Target, a bacterial peptidyl-prolyl cis-trans isomerase: MATDGDIVSVHYHGTLDNGQIFDSSKNRGEPLKFTVGGGQVIPGFNDAVLGLAVGESVKVRMEPAQAYGEKNEQLIFEVPSEGAPEGLKEGDRVQLSNGAPAVVIKINDASITLDANHELAGQALTFEIELVSVN

Starting binder, a 93-residue minibinder: QLKKLLKEFFKKYRKLFHLPPDDYYYNAPFGYYDNQKAAKFEALLAKMYNAYRKTKSEEELMKTMEKLFKEYGMSEEEFERELEKFLEFLEKQ

Structure prediction before any mutation:
Amino acid sequence: MATDGDIVSVHYHGTLDNGQIFDSSKNRGEPLKFTVGGGQVIPGFNDAVLGLAVGESVKVRMEPAQAYGEKNEQLIFEVPSEGAPEGLKEGDRVQLSNGAPAVVIKINDASITLDANHELAGQALTFEIELVSVN
Amino acid sequence: QLKKLLKEFFKKYRKLFHLPPDDYYYNAPFGYYDNQKAAKFEALLAKMYNAYRKTKSEEELMKTMEKLFKEYGMSEEEFERELEKFLEFLEKQ
Repeated sequence: MATDGDIVSVHYHGTLDNGQIFDSSKNRGEPLKFTVGGGQVIPGFNDAVLGLAVGESVKVRMEPAQAYGEKNEQLIFEVPSEGAPEGLKEGDRVQLSNGAPAVVIKINDASITLDANHELAGQALTFEIELVSVN
Repeated sequence: QLKKLLKEFFKKYRKLFHLPPDDYYYNAPFGYYDNQKAAKFEALLAKMYNAYRKTKSEEELMKTMEKLFKEYGMSEEEFERELEKFLEFLEKQ
């Protein structure tokens, strides 16, 4: 059974309340590997894996607090458009200078508005998770 | 000192983002908390820079910065440490 400190491999399939698939390990061709209780995954996912036996599956709906949280206005901000990559469009994904991800949500002549919230912030997530192995 | 670090930051603050690698963020359950902290700090820096550009008075700028520290829940000491790390990162670019 998967316990705190174990290194596990899982397959998962993630859907939103509207049925839309947001991610799946099978589409990527390999299981996700992480340390249980190691802080690498969102809390609802970590908690869902605890106590699973190899080959066992669970389906869990996580509220935002157990997943990526609610949208945070502190992560939406404007930067000068000066020096921006040519051809930048609303909806483009960018990487902030310290490595964090963001999305362009508005472009004006002088400024660009970035949203650095996780793309799944504010969303309840349903994961189906299968424990593949425990090391 | 904070004032010295801020002057250096304001001089260098020209480019905040770049296009990411194609395979960025493809495992949804993974990697959230460190990115959120980093993004929050960069948002704070951007808001300070925008205030700096609009404010003609050093006194008014310092008042705005105090409000931002409170809003973001960050002490001046914590901010100084993170800003030093950020400036060192920029030098290695």

The site spans several target strands and loops. A long binder loop runs past the target's Val79, Val94 and Leu96, then on to Tyr12, Phe45 and Tyr68, while the binder's second helix lies along the target's Phe77 and Asn98. All structures and binding effects here are computed, not measured, and may be mistaken. Each variant is made from the baseline, the best binder so far, and compared with it.

What happens when the binder takes p.Phe17Met, p.Ala38Val and p.Ala39Lys together? Predicted affinity falls sharply. In the loop, Met17 keeps most of phenylalanine's hydrophobic neighbors but loses target Leu96. In the second helix, Val38 trades a backbone hydrogen bond to target Asn98 for packing, and Lys39 bonds to the target's Ala116 backbone. Binder Asn35 leaves target Pro101. Poorer hydrophobic filling or a crowded helix could be responsible, but the substitutions cannot be separated.

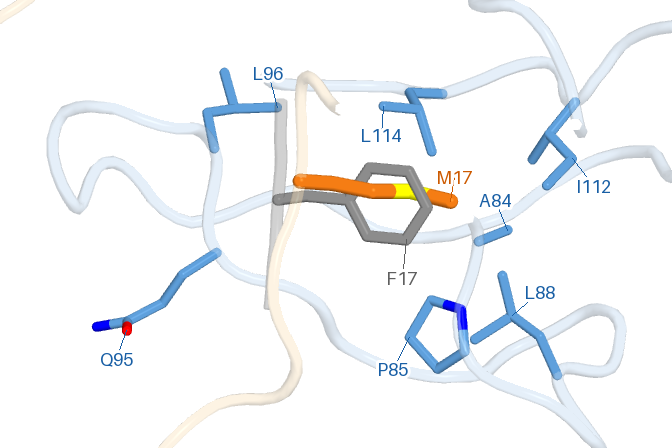
Close-up of p.Phe17Met near target Pro85, Leu88, Leu96 and Ile112, with the old side chain gray, the new one orange and target residues blue. The close-ups each come from a single predicted structure, whose polar contacts are dashed; the text counts only contacts that most of the models share.

How does the combination of p.Tyr32Phe, p.Ala38Ile and p.Tyr72Phe fare? It is expected to reduce affinity. Removing the hydroxyls costs loop residue 32 its hydrogen bond to the target's Tyr68 backbone, and third-helix residue 72 its bond to the Gln74 backbone. Phe32 also withdraws from target His118, while Ile38 lies against target Asn98 and Ala100 without alanine's backbone bond. Any of these changes might contribute.

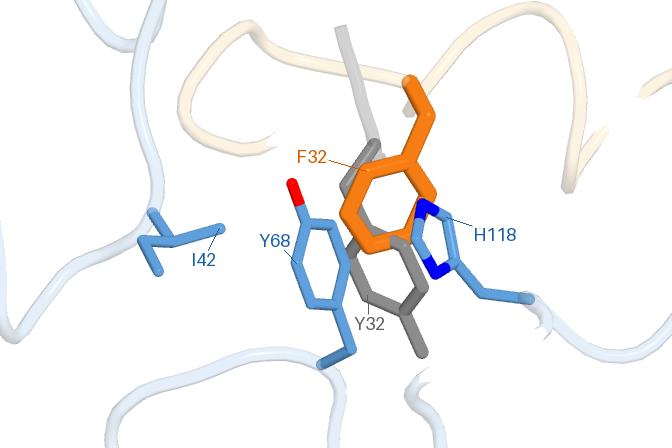
Close-up of p.Tyr32Phe with target Ile42, Tyr68 and His118.

What follows from p.Lys15Arg, p.Glu42Lys and p.Tyr49Asp? A large drop in affinity is predicted, and the variant cannot be placed reliably on the target. In the baseline, binder Lys15 only grazes target Ser97, Glu42 hydrogen-bonds to target Ser97 and Asn98, and Tyr49 rests on target Pro80. Reversing the charge at 42 and replacing a ring with a carboxylate at 49 are both plausible causes.

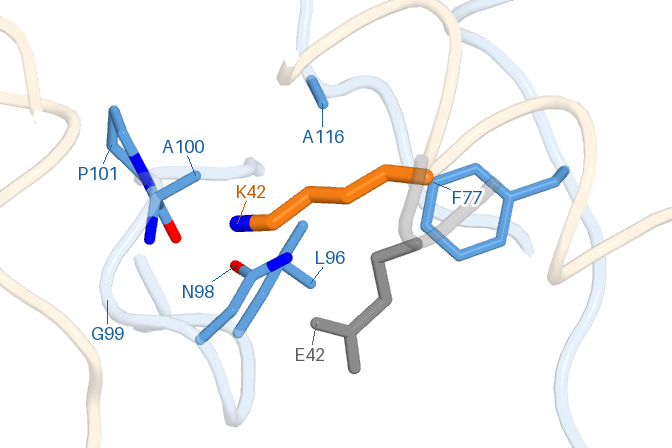
Close-up of p.Glu42Lys, with the variant laid onto the earlier pose, near target Phe77, Leu96 and Asn98.

What does p.Glu42Arg do alone? Predicted affinity falls steeply, again with no dependable bound structure. From the second helix, glutamate lies against target Leu96 and can accept hydrogen bonds from Ser97 and Asn98. Arginine is a bulky, positively charged donor, which probably suits neither role. The starting binder remains the baseline.

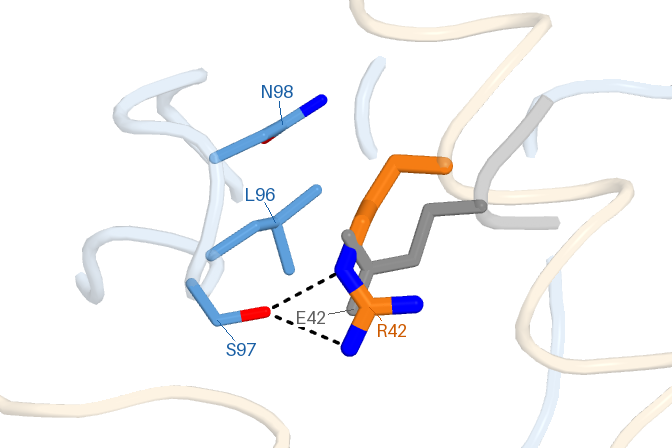
Close-up of p.Glu42Arg with target Leu96, Ser97 and Asn98.

And p.Glu42Met? This substitution is expected to enhance affinity, and it enters the baseline. Methionine gives up glutamate's hydrogen bonds but stays against target Leu96 and Asn98. Elsewhere, the binder's Phe17 backbone gains a bond to target Ser97, and Lys40 loses touch with target Leu75. Burying a charge beside a leucine is costly, so a flexible nonpolar chain may fit better even than a well-bonded glutamate.

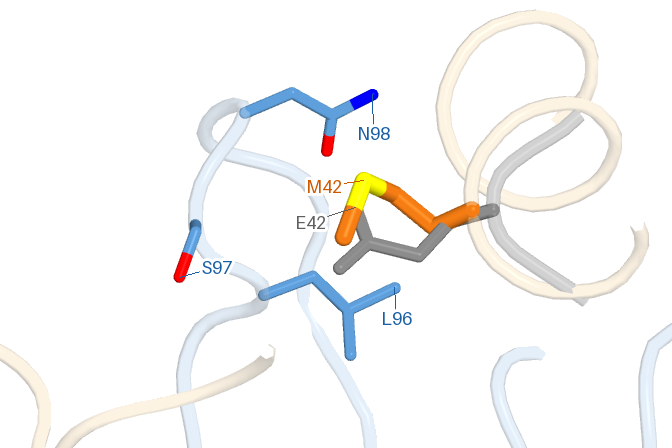
Close-up of p.Glu42Met with target Leu96, Ser97 and Asn98.

What is the effect of p.Tyr24Leu in the loop? Predicted affinity holds about steady, and the baseline stays. Tyrosine leans on target Pro101, whereas leucine merely brushes target Gln95. Binder Asn27 also loses its hydrogen bond to target Arg28. Neither lost contact appears to contribute much.

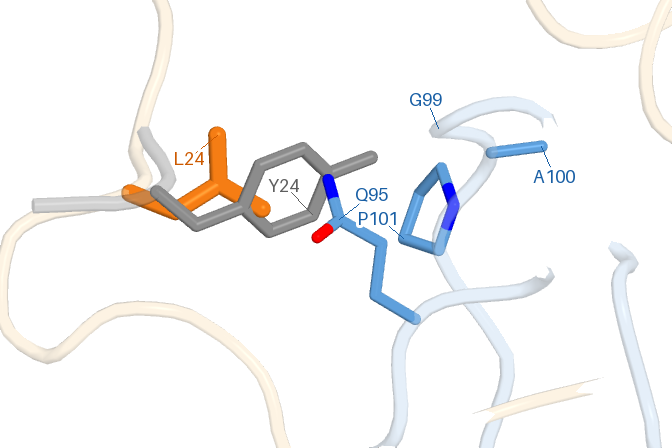
Close-up of p.Tyr24Leu with target Gln95, Gly99, Ala100 and Pro101.

How do p.His18Thr, p.Tyr24Trp and p.Ala39Tyr act together? They are expected to reduce affinity greatly, and the modelled placement becomes uncertain. In the baseline, binder His18 meets target Gln95 through both packing and a backbone bond, Tyr24 touches target Pro101, and Ala39 sits just within reach of target Leu75, Phe77 and Ala116. The larger rings may lack room, though the loss of histidine could matter too.

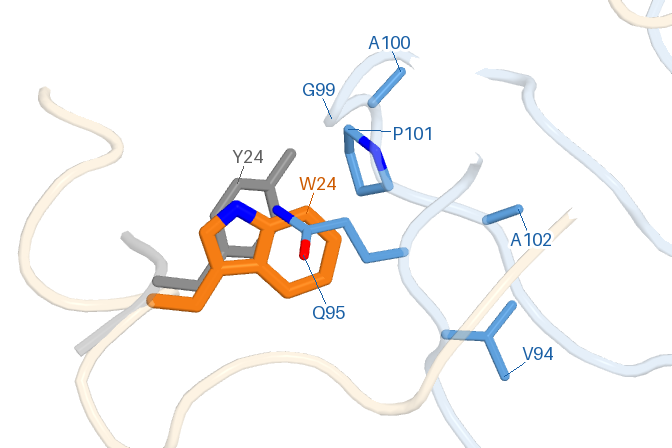
Close-up of p.Tyr24Trp with target Val94, Gln95 and Pro101.

What comes of the loop substitutions p.Pro20Ile, p.Asn27Gly and p.Gly31Ser? Predicted affinity rises, and all three join Met42 in the baseline. Pro20 touched target Arg93 and Val94; Ile20, which has the amide hydrogen that proline lacks, instead forms a backbone bond with target Gln95. Gly27 gives up asparagine's contacts with target Arg28 and Leu32. Ser31 bonds backbone to backbone with target Gln40, which glycine only skimmed, and touches Val41.

The loop also shifts. Binder Leu19 now occupies the target's Val94, Leu96, Ile112 and Leu114 patch, where Phe17 sat in the starting design, and Phe17 reaches target Pro80. Better backbone pairing may explain the gain, but no single substitution can claim it.

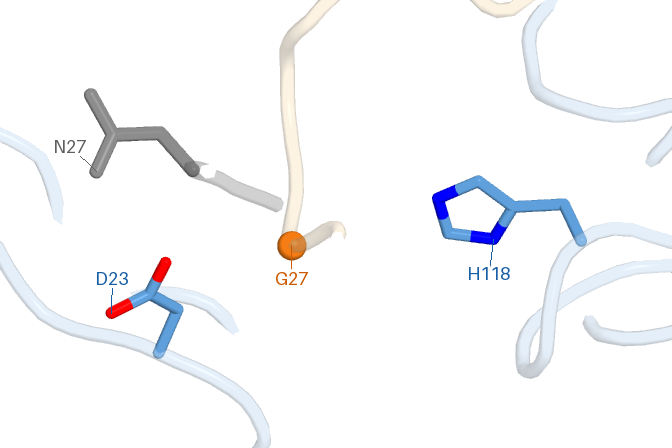
Close-up of p.Asn27Gly, with the old binder laid onto the new pose, near target Asp23 and His118.

What about p.Lys15Glu, p.Asp23Val and p.Ser31His? Affinity is predicted to fall a long way. Binder residues 15 and 31 keep their backbone bonds to target Ser97 and Gln40, and His31 adds contact with target Ile42. Val23 loses aspartate's faint contact with target Arg93, and binder Tyr32 parts from target Ala116 and Asn117. These modest changes do not readily explain so large a loss.

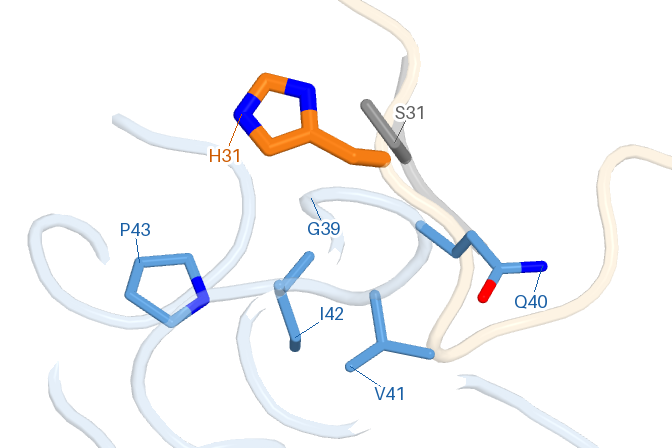
Close-up of p.Ser31His with target Gln40, Val41, Ile42 and Pro43.

How does the binder respond to p.Ile20Tyr? Essentially no change in affinity is expected, so isoleucine stays. The backbone bond to target Gln95 persists, the ring settles against that same residue, and binder Leu19 picks up target Val79. The extra contact seems to add little.

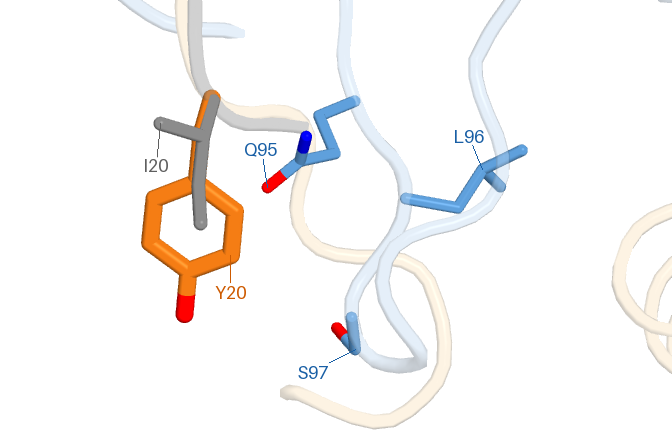
Close-up of p.Ile20Tyr with target Gln95, Leu96 and Ser97.

What results from p.Pro29Trp, p.Ser31Lys and p.Gln36Trp? Predicted affinity plunges, and no trustworthy complex emerges. In the baseline, binder Pro29 sits in a pocket of target Tyr12, Leu32, Ile42, Phe45 and Phe127, with Ser31 beside target Val41 and Gln36 against target Leu75. All three side chains grow, so crowding is a reasonable guess, though its source is unresolved.

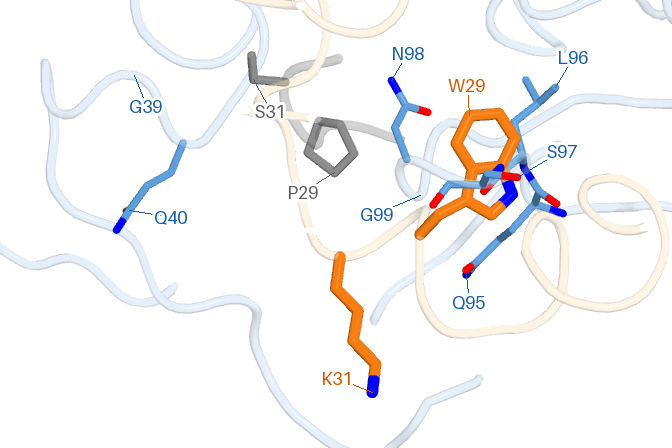
Close-up of p.Pro29Trp and p.Ser31Lys, with the variant laid onto the earlier pose, showing target Gly39, Gln40 and Gln95 through Gly99.

What does p.Pro29Gly do by itself? It is expected to reduce affinity severely. The pocket contacts and the backbone bond with target Ile42 vanish, replaced by a backbone bond to target Tyr68. Neighboring binder Ala28 loses its bond to target Tyr12. Glycine has neither proline's nonpolar ring nor its rigidity, which probably leaves this stretch without an anchor.

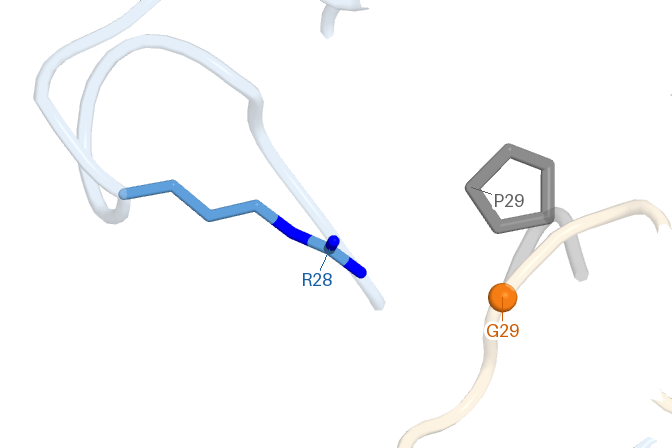
Close-up of p.Pro29Gly, with the old binder laid onto the new pose, showing target Arg28.

Where does p.Ile20Thr leave the binder? Predicted affinity is about level with the baseline, which is retained. Threonine makes the same backbone bond with target Gln95. Since isoleucine, tyrosine and threonine perform alike, position 20 appears to work mainly through its backbone.

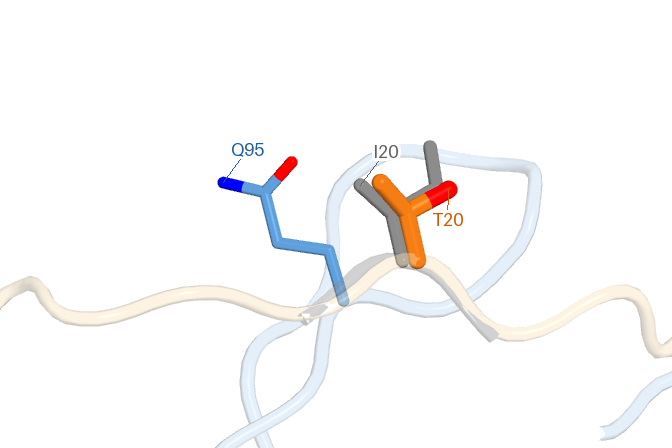
Close-up of p.Ile20Thr with target Gln95.

What is the outcome of p.Arg14Ile, p.Asn35Phe and p.Ala39Arg? Together they bring a large fall in predicted affinity. Loop position 14 has no lasting target contact either way. Phe35 adds target Ala100 to asparagine's contact with Pro101, and Arg39 bonds to the target's Ala116 backbone. However, binder Leu19, Tyr32 and Gln36 lose target Ile112, Pro101 and Leu75, respectively. Added bulk on the helix may displace its neighbors, though no individual cause is established.

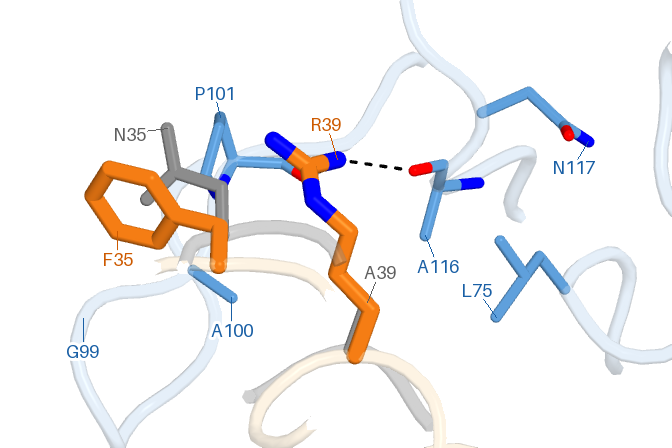
Close-up of p.Ala39Arg and p.Asn35Phe with target Leu75, Ala100, Pro101 and Ala116.

What happens with p.Tyr32Phe alone? Affinity is expected to stay much the same, and tyrosine is kept. The ring remains among target Tyr68, Pro101, Asn117 and His118, although the hydrogen bond to the target's Ala116 backbone goes, as does the salt bridge from binder Arg53 to target Glu82. The hydroxyl therefore looks dispensable here. The earlier variant containing this substitution had a different baseline, so its loss still cannot be assigned.

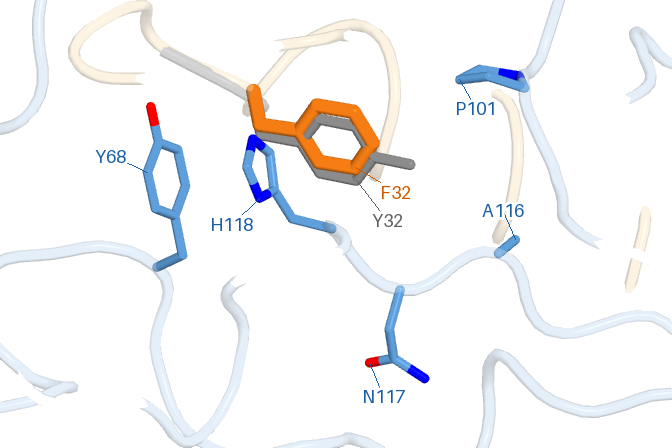
Close-up of p.Tyr32Phe with target Tyr68, Pro101, Ala116, Asn117 and His118.

How does p.Pro29Gln compare with the baseline? Predicted affinity falls heavily. Glutamine leaves the pocket and makes only glancing contact with target Tyr68, while binder Ala28 loses target Tyr12, Phe22 and Tyr68. A flexible polar chain is probably a poor match for this largely nonpolar hollow.

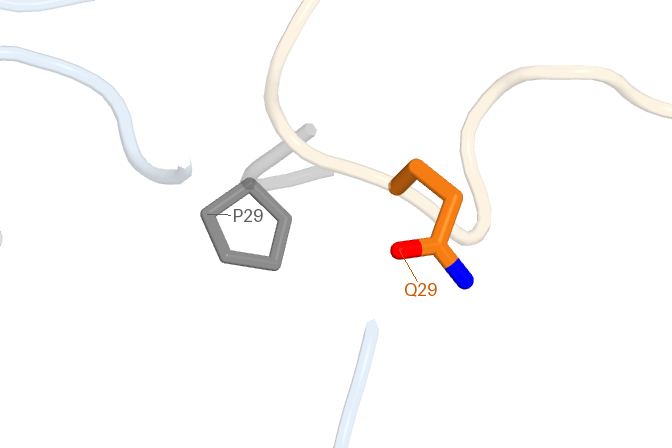
Close-up of p.Pro29Gln, with the old binder laid onto the new pose and no target residue close enough to be drawn.

And what of p.Pro29Tyr? It is expected to reduce affinity, though less than glycine or glutamine does. Tyrosine also forfeits the pocket, instead lying against target Tyr68 and bonding to it through the backbone, while binder Ala28 and Phe30 lose their own Tyr68 contacts. The ring may recover some packing, but proline's compact shape seems to be what fits, and it stays.

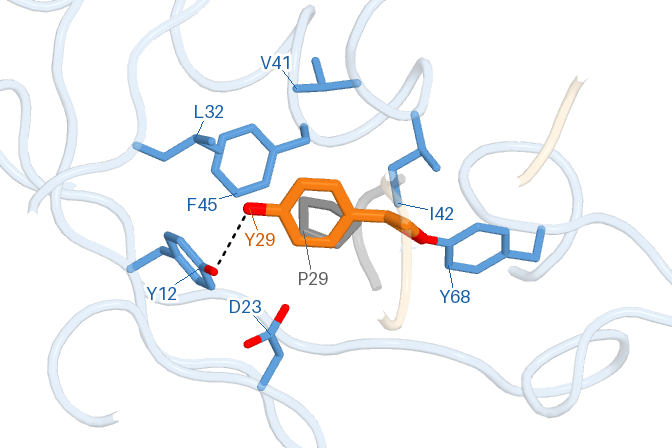
Close-up of p.Pro29Tyr with target Tyr12, Leu32, Ile42, Phe45 and Tyr68.

The best design overall carries p.Pro20Ile, p.Asn27Gly, p.Gly31Ser and p.Glu42Met. Its predicted affinity is far above that of the starting binder, and its interface is modelled with confidence.

Final binder: QLKKLLKEFFKKYRKLFHLIPDDYYYGAPFSYYDNQKAAKFMALLAKMYNAYRKTKSEEELMKTMEKLFKEYGMSEEEFERELEKFLEFLEKQ

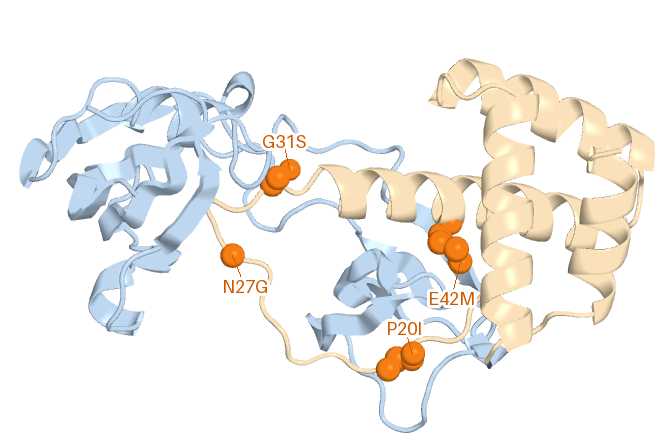
The whole final complex, with the target pale blue, the binder pale orange and side chains that differ from the start shown as orange spheres.

For this target, the predictions favor proline at binder position 29, seated among target Tyr12, Leu32, Ile42, Phe45 and Phe127, and an uncharged, nonpolar methionine at binder position 42 beside target Leu96. They favor a loop whose backbone pairs with target Gln95 at position 20 and with target Gln40 at position 31. Isoleucine, tyrosine and threonine all serve at 20, and tyrosine or phenylalanine at 32. The best model also puts binder Leu19 in the target's hydrophobic patch around Ile112, and Ala43 and Ala46 against target Phe77, although these positions are never varied.

The predictions argue against replacing Pro29 or placing a positive charge at binder position 42. Larger side chains at binder positions 38 and 39 also deserve caution: every variant carrying one has lower predicted affinity, though always alongside other substitutions.